Student: The target is a protein kinase domain-containing protein from Phytophthora.

Target sequence: MPDGKINLWEDPVIVAARVSVDRVQLGAMIGRGGFGEVYRGRYRDQDVAVKTLLPDKRKDLVQIQAFLSEIRLMATMEHPCIVQFVGVAWESLGDLCCVTEFMAGGDLRSLLNDYRANGDPEGMDAGKVEIAYRVAYALAYLHSLEPAVLHRDLKSRNILLTESLDAKITDFGTSRTRSNETMTAGVGSWMWMAPEVMVGGRYDEKADVFSFGVVLSELDTHELPYSHAKEGGSSEAAMMQMMSMGKLRVRFSRFTDPDMVLFAESCVSVDPHERPTAAEVLYYFQKAMKQQH

Starting minibinder sequence: MKKKSKEERQKEFLEILKNIPKLSFEEFAKKLRNSDLTKSQLRSLLQKYKSQAIKEHGTDISFLKKSLKKLYKEVMKRFK

Predicted structure:
Amino acid sequence: MPDGKINLWEDPVIVAARVSVDRVQLGAMIGRGGFGEVYRGRYRDQDVAVKTLLPDKRKDLVQIQAFLSEIRLMATMEHPCIVQFVGVAWESLGDLCCVTEFMAGGDLRSLLNDYRANGDPEGMDAGKVEIAYRVAYALAYLHSLEPAVLHRDLKSRNILLTESLDAKITDFGTSRTRSNETMTAGVGSWMWMAPEVMVGGRYDEKADVFSFGVVLSELDTHELPYSHAKEGGSSEAAMMQMMSMGKLRVRFSRFTDPDMVLFAESCVSVDPHERPTAAEVLYYFQKAMKQQH
Amino acid sequence: MKKKSKEERQKEFLEILKNIPKLSFEEFAKKLRNSDLTKSQLRSLLQKYKSQAIKEHGTDISFLKKSLKKLYKEVMKRFK
């Protein structure tokens, strides 16, 4: 147990993943939030995204350790539907950054907002089914690892698109390997959170499947989850309480195949044992893509 | 004179969207290149063209992916 000091050169995963700071050309900031700052950049003739800690967190050892845990996890993953890790760069702990492929198509939430603004019809068309398939493929991969990796923050903002509009999942800052450890449920976004997690229950693979089902509602309707209840005058606190009791469900449109609506509703079952596994979700969407022909 | 009103732009968007099943890729690309559409409208149309291609050809649209990527880059350059 080091005496609270971090030596990046003694971490074999970090050293193996190192790219030279001098080879990473930073451009414009493209995102900022509690997670940190994200910049567009270039590395070896490739467009990249470069993630850093917020300036006021760059000397905070707890925040640095959390960021390194995210980087280590990303360095071990390789999947066509997960945003590709490129490397980690630093000169000091204060300028640590994570380099990934740049997803020029933006995030899914912004695409769905575009659909709403442009009057695009609701329903699960072939392109939306493909997005669901790719997310399910990534999720099945994560859950197949030993030990399983739980995403813990799956939502439309964490689904990014390439320039050919292929979906990939990102943002592993809250991801954890499966364990018996109790965790405080303050990190994920409540609208995608399973009811059992909301009331302090254990997070397992079925909680990620619930979040996936909420994303299916977003694809289908273009709306943020529970918009129907918010428009009915419910406060955010009231909606969280109703959701935690299983009394508030996401909406699905009448324009989506009824079989697919029934399946999506199983993903958001209040009882986690009634939810399919990620592998079963993947199989369903593999079949759904073939039937689009 | 080339700058269309919001309403004229929306009519152009909906007309292209409605006709996607009838447009070849080159016809579609020409309409996007010559359009006065917003970034939002262009991204939506590109995704809807991809969706139509998946519907018609199944999940193997690899023949189209390079062309879609090129068109995306080309039409999005005007919104730096």
């Amino acid at each position: 147990m080091p005496d609270g000091k971090i030596n990046l050169w003694e971490d074999p995963v970090i050293v193996a993943a190192r790219v030279s700071v001098d080879r990473v050309q930073l451009g414009a900031m493209i995102g900022r939030g509690g997670f940190g700052e994200v910049y567009r950049g270039r590395y070896r003739d490739q467009d990249v995204a470069v993630k850093t800690l917020l300036p006021d967190k760059r000397k905070d050892l707890v925040q640095i350790q959390a960021f390194l845990s995210e980087i280590r996890l990303m360095a071990t993953m390789e999947h066509p539907c997960i945003v590709q890790f490129v490397g980690v760069a630093w000169e000091s702990l204060g300028d640590l950054c994570c380099v990934t492929e740049f997803m020029a198509g933006g995030d899914l939430r912004s695409l769905l907002n575009d659909y709403r603004a442009n009057g695009d019809p609701e329903g699960m068309d072939a392109g939306k089914v493909e997005i669901a398939y790719r997310v399910a493929y990534a999720l099945a991969y994560l859950h197949s690892l030993e030990p399983a990796v739980l995403h813990r923050d799956l939502k439309s903002r964490n689904i990014l698109l390439t320039e050919s509009l292929d979906a990939k999942i990102t943002d592993f800052g809250t991801s954890r390997t499966r364990s018996n450890e109790t965790m405080t449920a303050g990190v994920g976004s409540w609208m995608w959170m399973a009811p059992e997690v909301m009331v302090g229950g254990r997070y397992d693979e079925k909680a990620d499947v619930f979040s996936f089902g909420v994303v299916l509602s977003e694809l289908d309707t273009h709306e943020l989850p529970y918009s129907h209840a918010k428009e009915g005058g419910s406060s955010e606190a009231a909606m969280m309480q109703m959701m935690s009791m299983g009394k508030l469900r996401v909406r699905f449109s009448r324009f989506t195949d009824p079989d697919m609506v029934l399946f999506a509703e199983s993903c958001v079952s209040v009882d986690p044992h009634e939810r399919p596994t990620a592998a079963e979700v993947l199989y369903y969407f593999q079949k759904a893509m073939k039937q689009q022909h | 004179m080339k700058k269309k009103s919001k309403e004229e732009r929306q009519k152009e968007f909906l007309e292209i969207l409605k006709n996607i099943p009838k447009l070849s890729f080159e016809e579609f690309a020409k309409k996007l290149r010559n359009s006065d559409l917003t970034k939002s409208q262009l991204r939506s149309l590109l995704q809807k063209y991809k969706s139509q291609a998946i519907k018609e050809h199944g999940t193997d649209i690899s023949f189209l992916k390079k062309s879609l990527k090129k068109l995306y880059k080309e039409v999005m350059k005007r919104f730096k």

Tutor: Every structure and outcome here is a computed prediction, with no experimental confirmation.

Student: In the first round, what happens to predicted affinity with the binder change Q41S?

Tutor: Predicted affinity holds about steady. Q41, on the binder's helix 3, only grazes the target's N118, whereas serine forms a hydrogen bond to it. The binder's Q47 also gains contact with the target's L111. These additions bring no clear benefit, so the starting design remains the current lead.

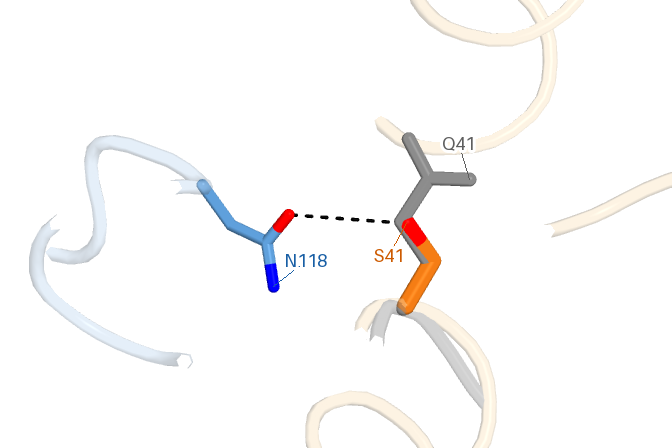
Q41S beside the target's N118, with the old side chain in gray, the new one in orange and the target in blue. The close-ups each come from a single predicted structure, whose polar contacts are dashed; only those that persist from model to model count as bonds in the text.

Student: I need a binder at least as good as the current lead. Does R43E clear that bar?

Tutor: No, it is predicted to fall far short. The binder's R43, on helix 3, forms a salt bridge with the target's D114. It also hydrogen-bonds to the target's G105 backbone and S110 backbone and side chain, and rests against S110 and L111. With glutamate, the binder cannot be placed reliably. A shorter, negative side chain probably gives up that network and repels D114. R43 stays.

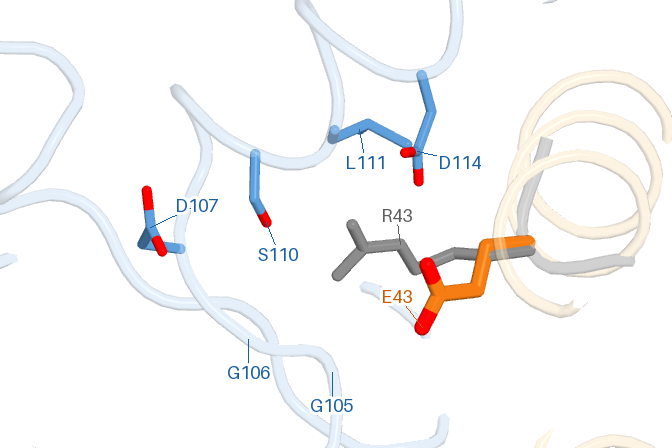
R43E laid onto the earlier design's pose, near the target's G105, S110, L111 and D114.

Student: Would you expect Y72L to loosen the binder's hold?

Tutor: Yes, the predicted hold loosens. Y72, on the binder's helix 4, lies across the target's A104, G105, E163 and L165 and hydrogen-bonds to the A104 backbone. Leucine keeps only the E163 contact, probably because it lacks tyrosine's reach and hydroxyl. Elsewhere, the binder's K69 gains a salt bridge to E163, but its K73 stops packing there and its R43 loses a hydrogen bond to the target's S110. Y72 is kept.

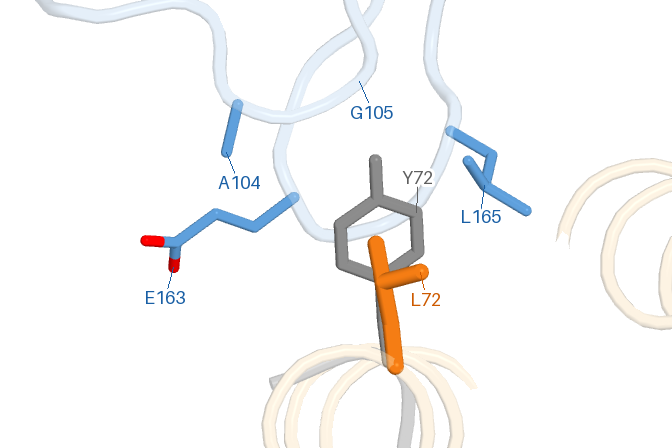
Y72L with the target's A104, G105, E163 and L165.

Student: Does combining Q41F and K48R raise, lower or preserve binding?

Tutor: It lowers predicted binding. Phenylalanine leans against the target's N118, which glutamine only brushed. At binder position 48, also on helix 3, arginine keeps lysine's salt bridges to the target's D120 and D125 and still sits near its positive K128. However, it loses lysine's packing against the target's Y115 and D120, and the binder's Y72 loses packing against the target's A104 and G105. Those losses may explain the drop, though neither change can be blamed alone. Both are discarded.

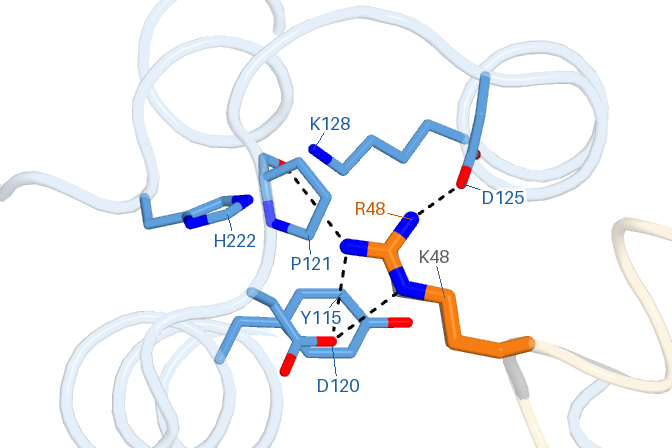
K48R with the target's Y115, D120, D125 and K128.

Student: How would you characterise the impact of Q41N on the bound state?

Tutor: The modelled bound state is stabilised. Asparagine carries glutamine's amide on a chain one carbon shorter, and it turns a glancing contact with the target's N118 into a hydrogen bond. Serine also bonds to N118 without a clear gain, so the contacts alone do not explain the improvement. The Q41N design becomes the current lead.

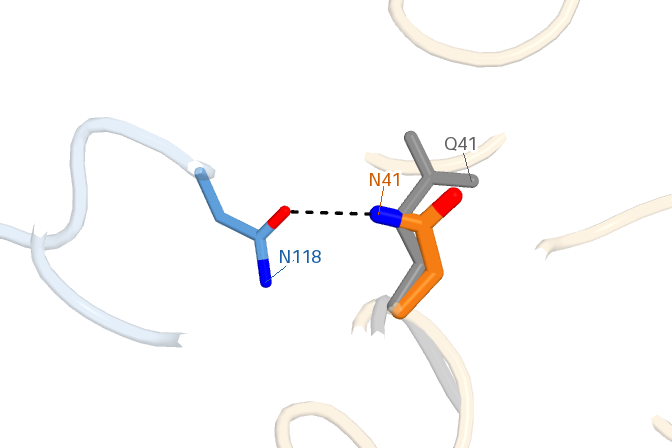
Q41N beside the target's N118.

Student: What does K73T do to predicted affinity in the next round?

Tutor: Predicted affinity stays about level. The binder's K73, on helix 4, rests against the target's E163, which the shorter threonine hardly reaches. That suggests this contact contributes little. The current lead keeps K73.

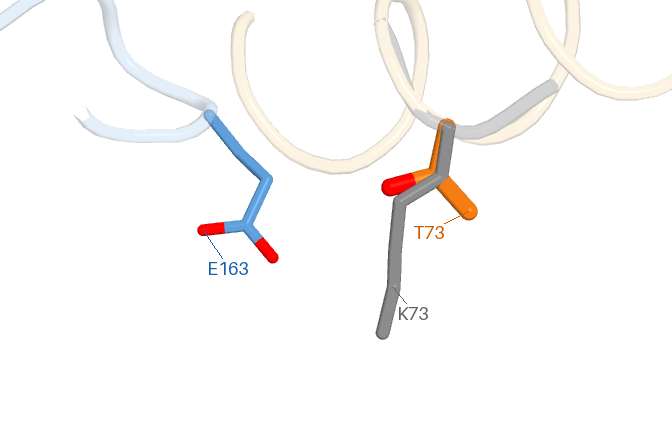
K73T beside the target's E163.

Student: Is a variant with both R43Q and Y72K at least as good as the current lead?

Tutor: No, the prediction puts it far below, with no dependable bound arrangement from which to read new contacts. Glutamine lacks the charge that pairs the binder's R43 with the target's D114. Lysine lacks the ring and hydroxyl that the binder's Y72 presents to the target around A104. Either loss could matter, and this round cannot separate them. Neither change is kept.

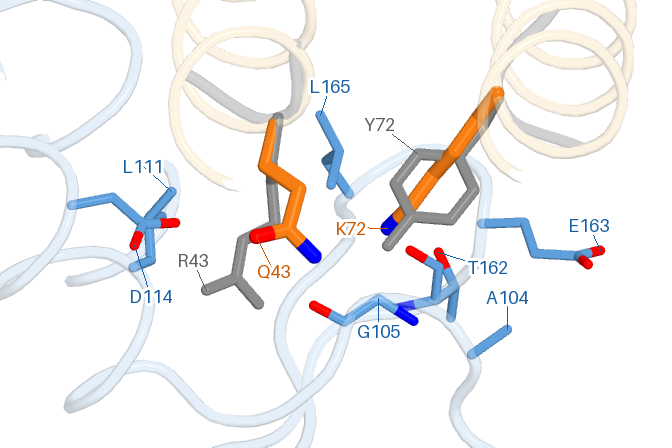
R43Q and Y72K laid onto the earlier design's pose, near the target's A104, G105, L111, D114, E163 and L165.

Student: Should I expect K69R to loosen the hold?

Tutor: No, the predicted hold is essentially unchanged. At this position on the binder's helix 4, lysine and arginine both lie against the target's E163. Each is long and positive, and arginine adds no new contact. The current lead stands.

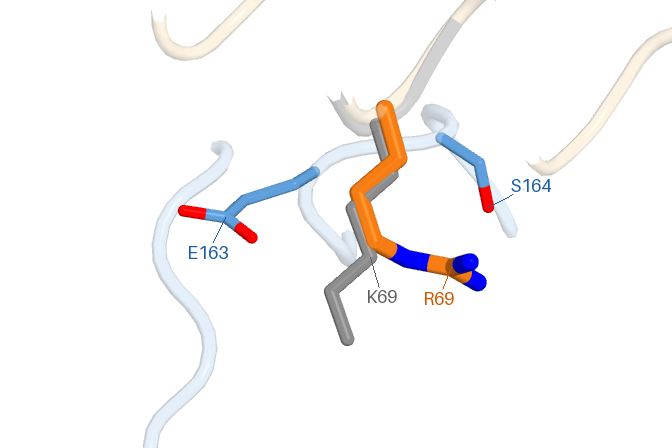
K69R with the target's E163 and S164.

Student: Tell me whether S40Y raises, lowers or preserves binding.

Tutor: It lowers computed binding. The binder's S40, on helix 3, sits against the target's D114 and hydrogen-bonds to it. Tyrosine stays in contact but loses the bond, plausibly because its ring holds the hydroxyl too far out to meet the carboxylate. S40 stays.

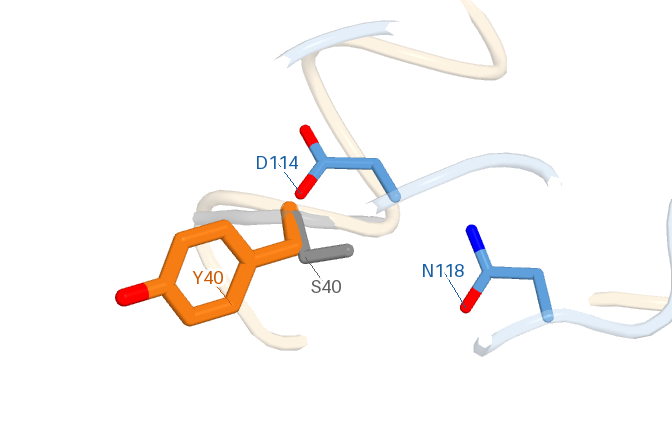
S40Y with the target's D114 and N118.

Student: How do Q47M and K69A together affect the bound state?

Tutor: The modelled bound state is greatly stabilised. Q47, on the binder's helix 3, contacts the target's Y115 and L165. Methionine keeps those and also reaches the target's L111, G127 and I131, a largely hydrophobic pocket that should suit a flexible, nonpolar side chain. At binder position 69, alanine retains contact with the target's E163 and adds S164. Better filling of the pocket is a plausible cause, but neither change appears alone, so the credit belongs to the pair. Both join N41 in the current lead.

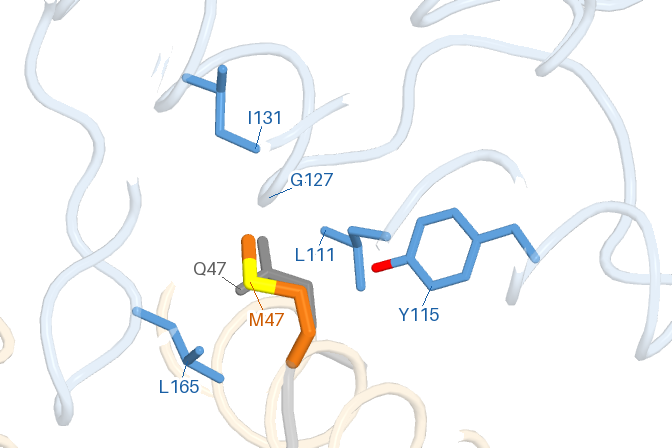
Q47M with the target's L111, Y115, G127, I131 and L165.

Student: Describe how predicted affinity responds to M47E.

Tutor: Predicted affinity falls. Glutamate still touches the target's L111, Y115 and L165, and even hydrogen-bonds to Y115. But it loses methionine's contacts with the target's G127 and I131 and brings a negative charge near the target's D125. The new bond probably cannot repay that repulsion and the cost of putting a charge in a greasy pocket. M47 is retained.

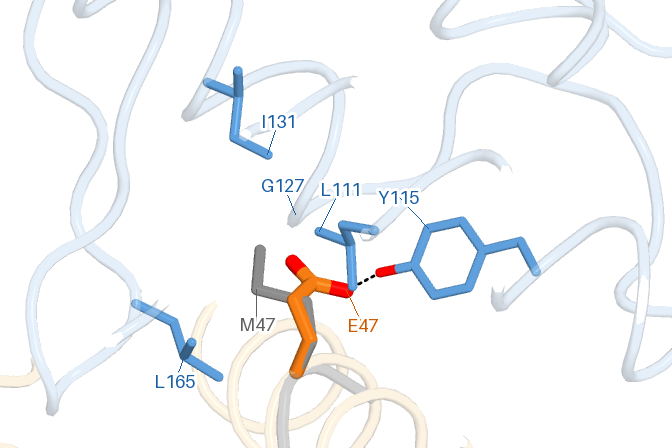
M47E with the target's L111, Y115, G127, I131 and L165.

Student: Does R43A with E56A meet the standard of the current lead?

Tutor: No, it is predicted to fall short. Alanine at binder position 43 only skims the target's L111 and D114, without arginine's salt bridge or hydrogen bonds. Further along helix 3, E56 scarcely meets the target's H293, while A56 bonds to it through its own backbone. The binder's S40, S44 and S51 also gain hydrogen bonds, to the target's N118, D120 and A126 respectively. Losing the arginine network probably outweighs these gains, though the effects of the changes are not separated. Neither is carried forward.

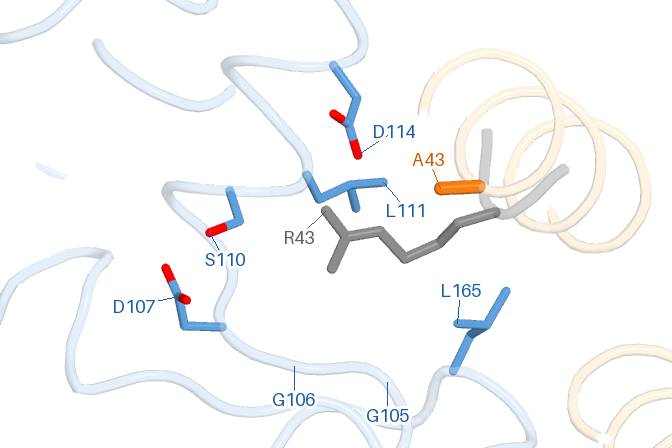
R43A with the target's G105, S110, L111 and D114.

Student: Would K73R weaken the binder's grip?

Tutor: No, the expected grip is about the same. In the current lead, the binder's K73 lies against the target's E163 and forms a salt bridge with it. Arginine does likewise, as fits a swap between long, positive side chains. K73 stays.

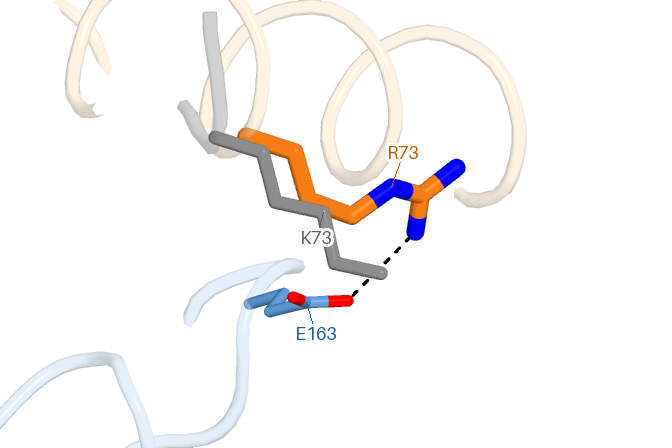
K73R beside the target's E163.

Student: Do K50E and E56Q together raise, lower or preserve binding?

Tutor: They lower predicted binding sharply. The binder's K50, on helix 3, forms salt bridges with the target's E130 and D166, hydrogen-bonds to the backbones of its S164 and L165, and rests against L165. The binder's E56 only brushes the target's H293. The variant has no trustworthy placement, so its contacts are unknown. Reversing a charge between acidic target residues is the likelier cause, but E56Q cannot be ruled out. The current lead stands.

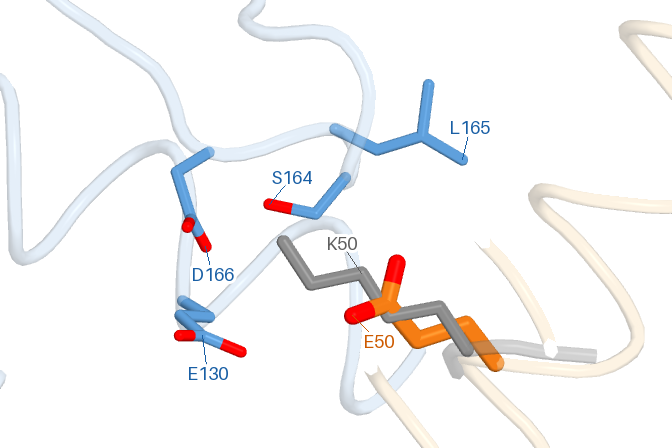
K50E with the target's E130, S164, L165 and D166.

Student: Which design comes out best overall?

Tutor: The one carrying Q41N, Q47M and K69A. It is predicted to bind far better than the starting design, and its interface is modelled with confidence.

Final sequence: MKKKSKEERQKEFLEILKNIPKLSFEEFAKKLRNSDLTKSNLRSLLMKYKSQAIKEHGTDISFLKKSLAKLYKEVMKRFK

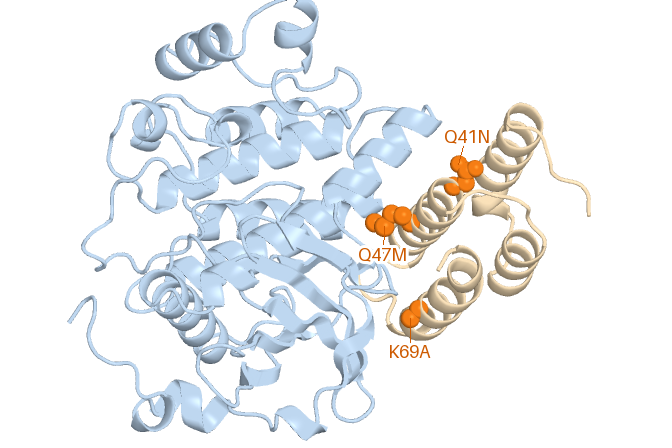
The whole final complex, with the target in pale blue, the binder in pale orange and the side chains changed by Q41N, Q47M and K69A as orange spheres.

Student: So what does this target want from a binder?

Tutor: The predictions favor a helix 3 that sets a nonpolar side chain between positive ones. The binder's M47 fills the pocket lined by the target's L111, Y115, I131 and L165. On either side, the binder's R43 pairs with the target's D114, and the binder's K50 with the target's E130 and D166, while both also bond to the target's backbone.

Around that core, they favor small polar binder residues: S40 for the target's D114 and N41 for its N118. The binder's K48 supplies positive charge to the target's D120 and D125. On helix 4, tyrosine is preferred to leucine at 72, while 69 and 73 appear tolerant, with the best design carrying alanine and lysine there.

The predictions argue against negative charge at binder positions 43 and 47, and probably at 50, and against a bulky ring at 40. Shorter neutral residues at 43 also fare poorly, as does Q41F with K48R, though that evidence comes from paired changes. An added hydrogen bond is not enough by itself to raise predicted affinity, especially when it comes with lost packing or mismatched charge.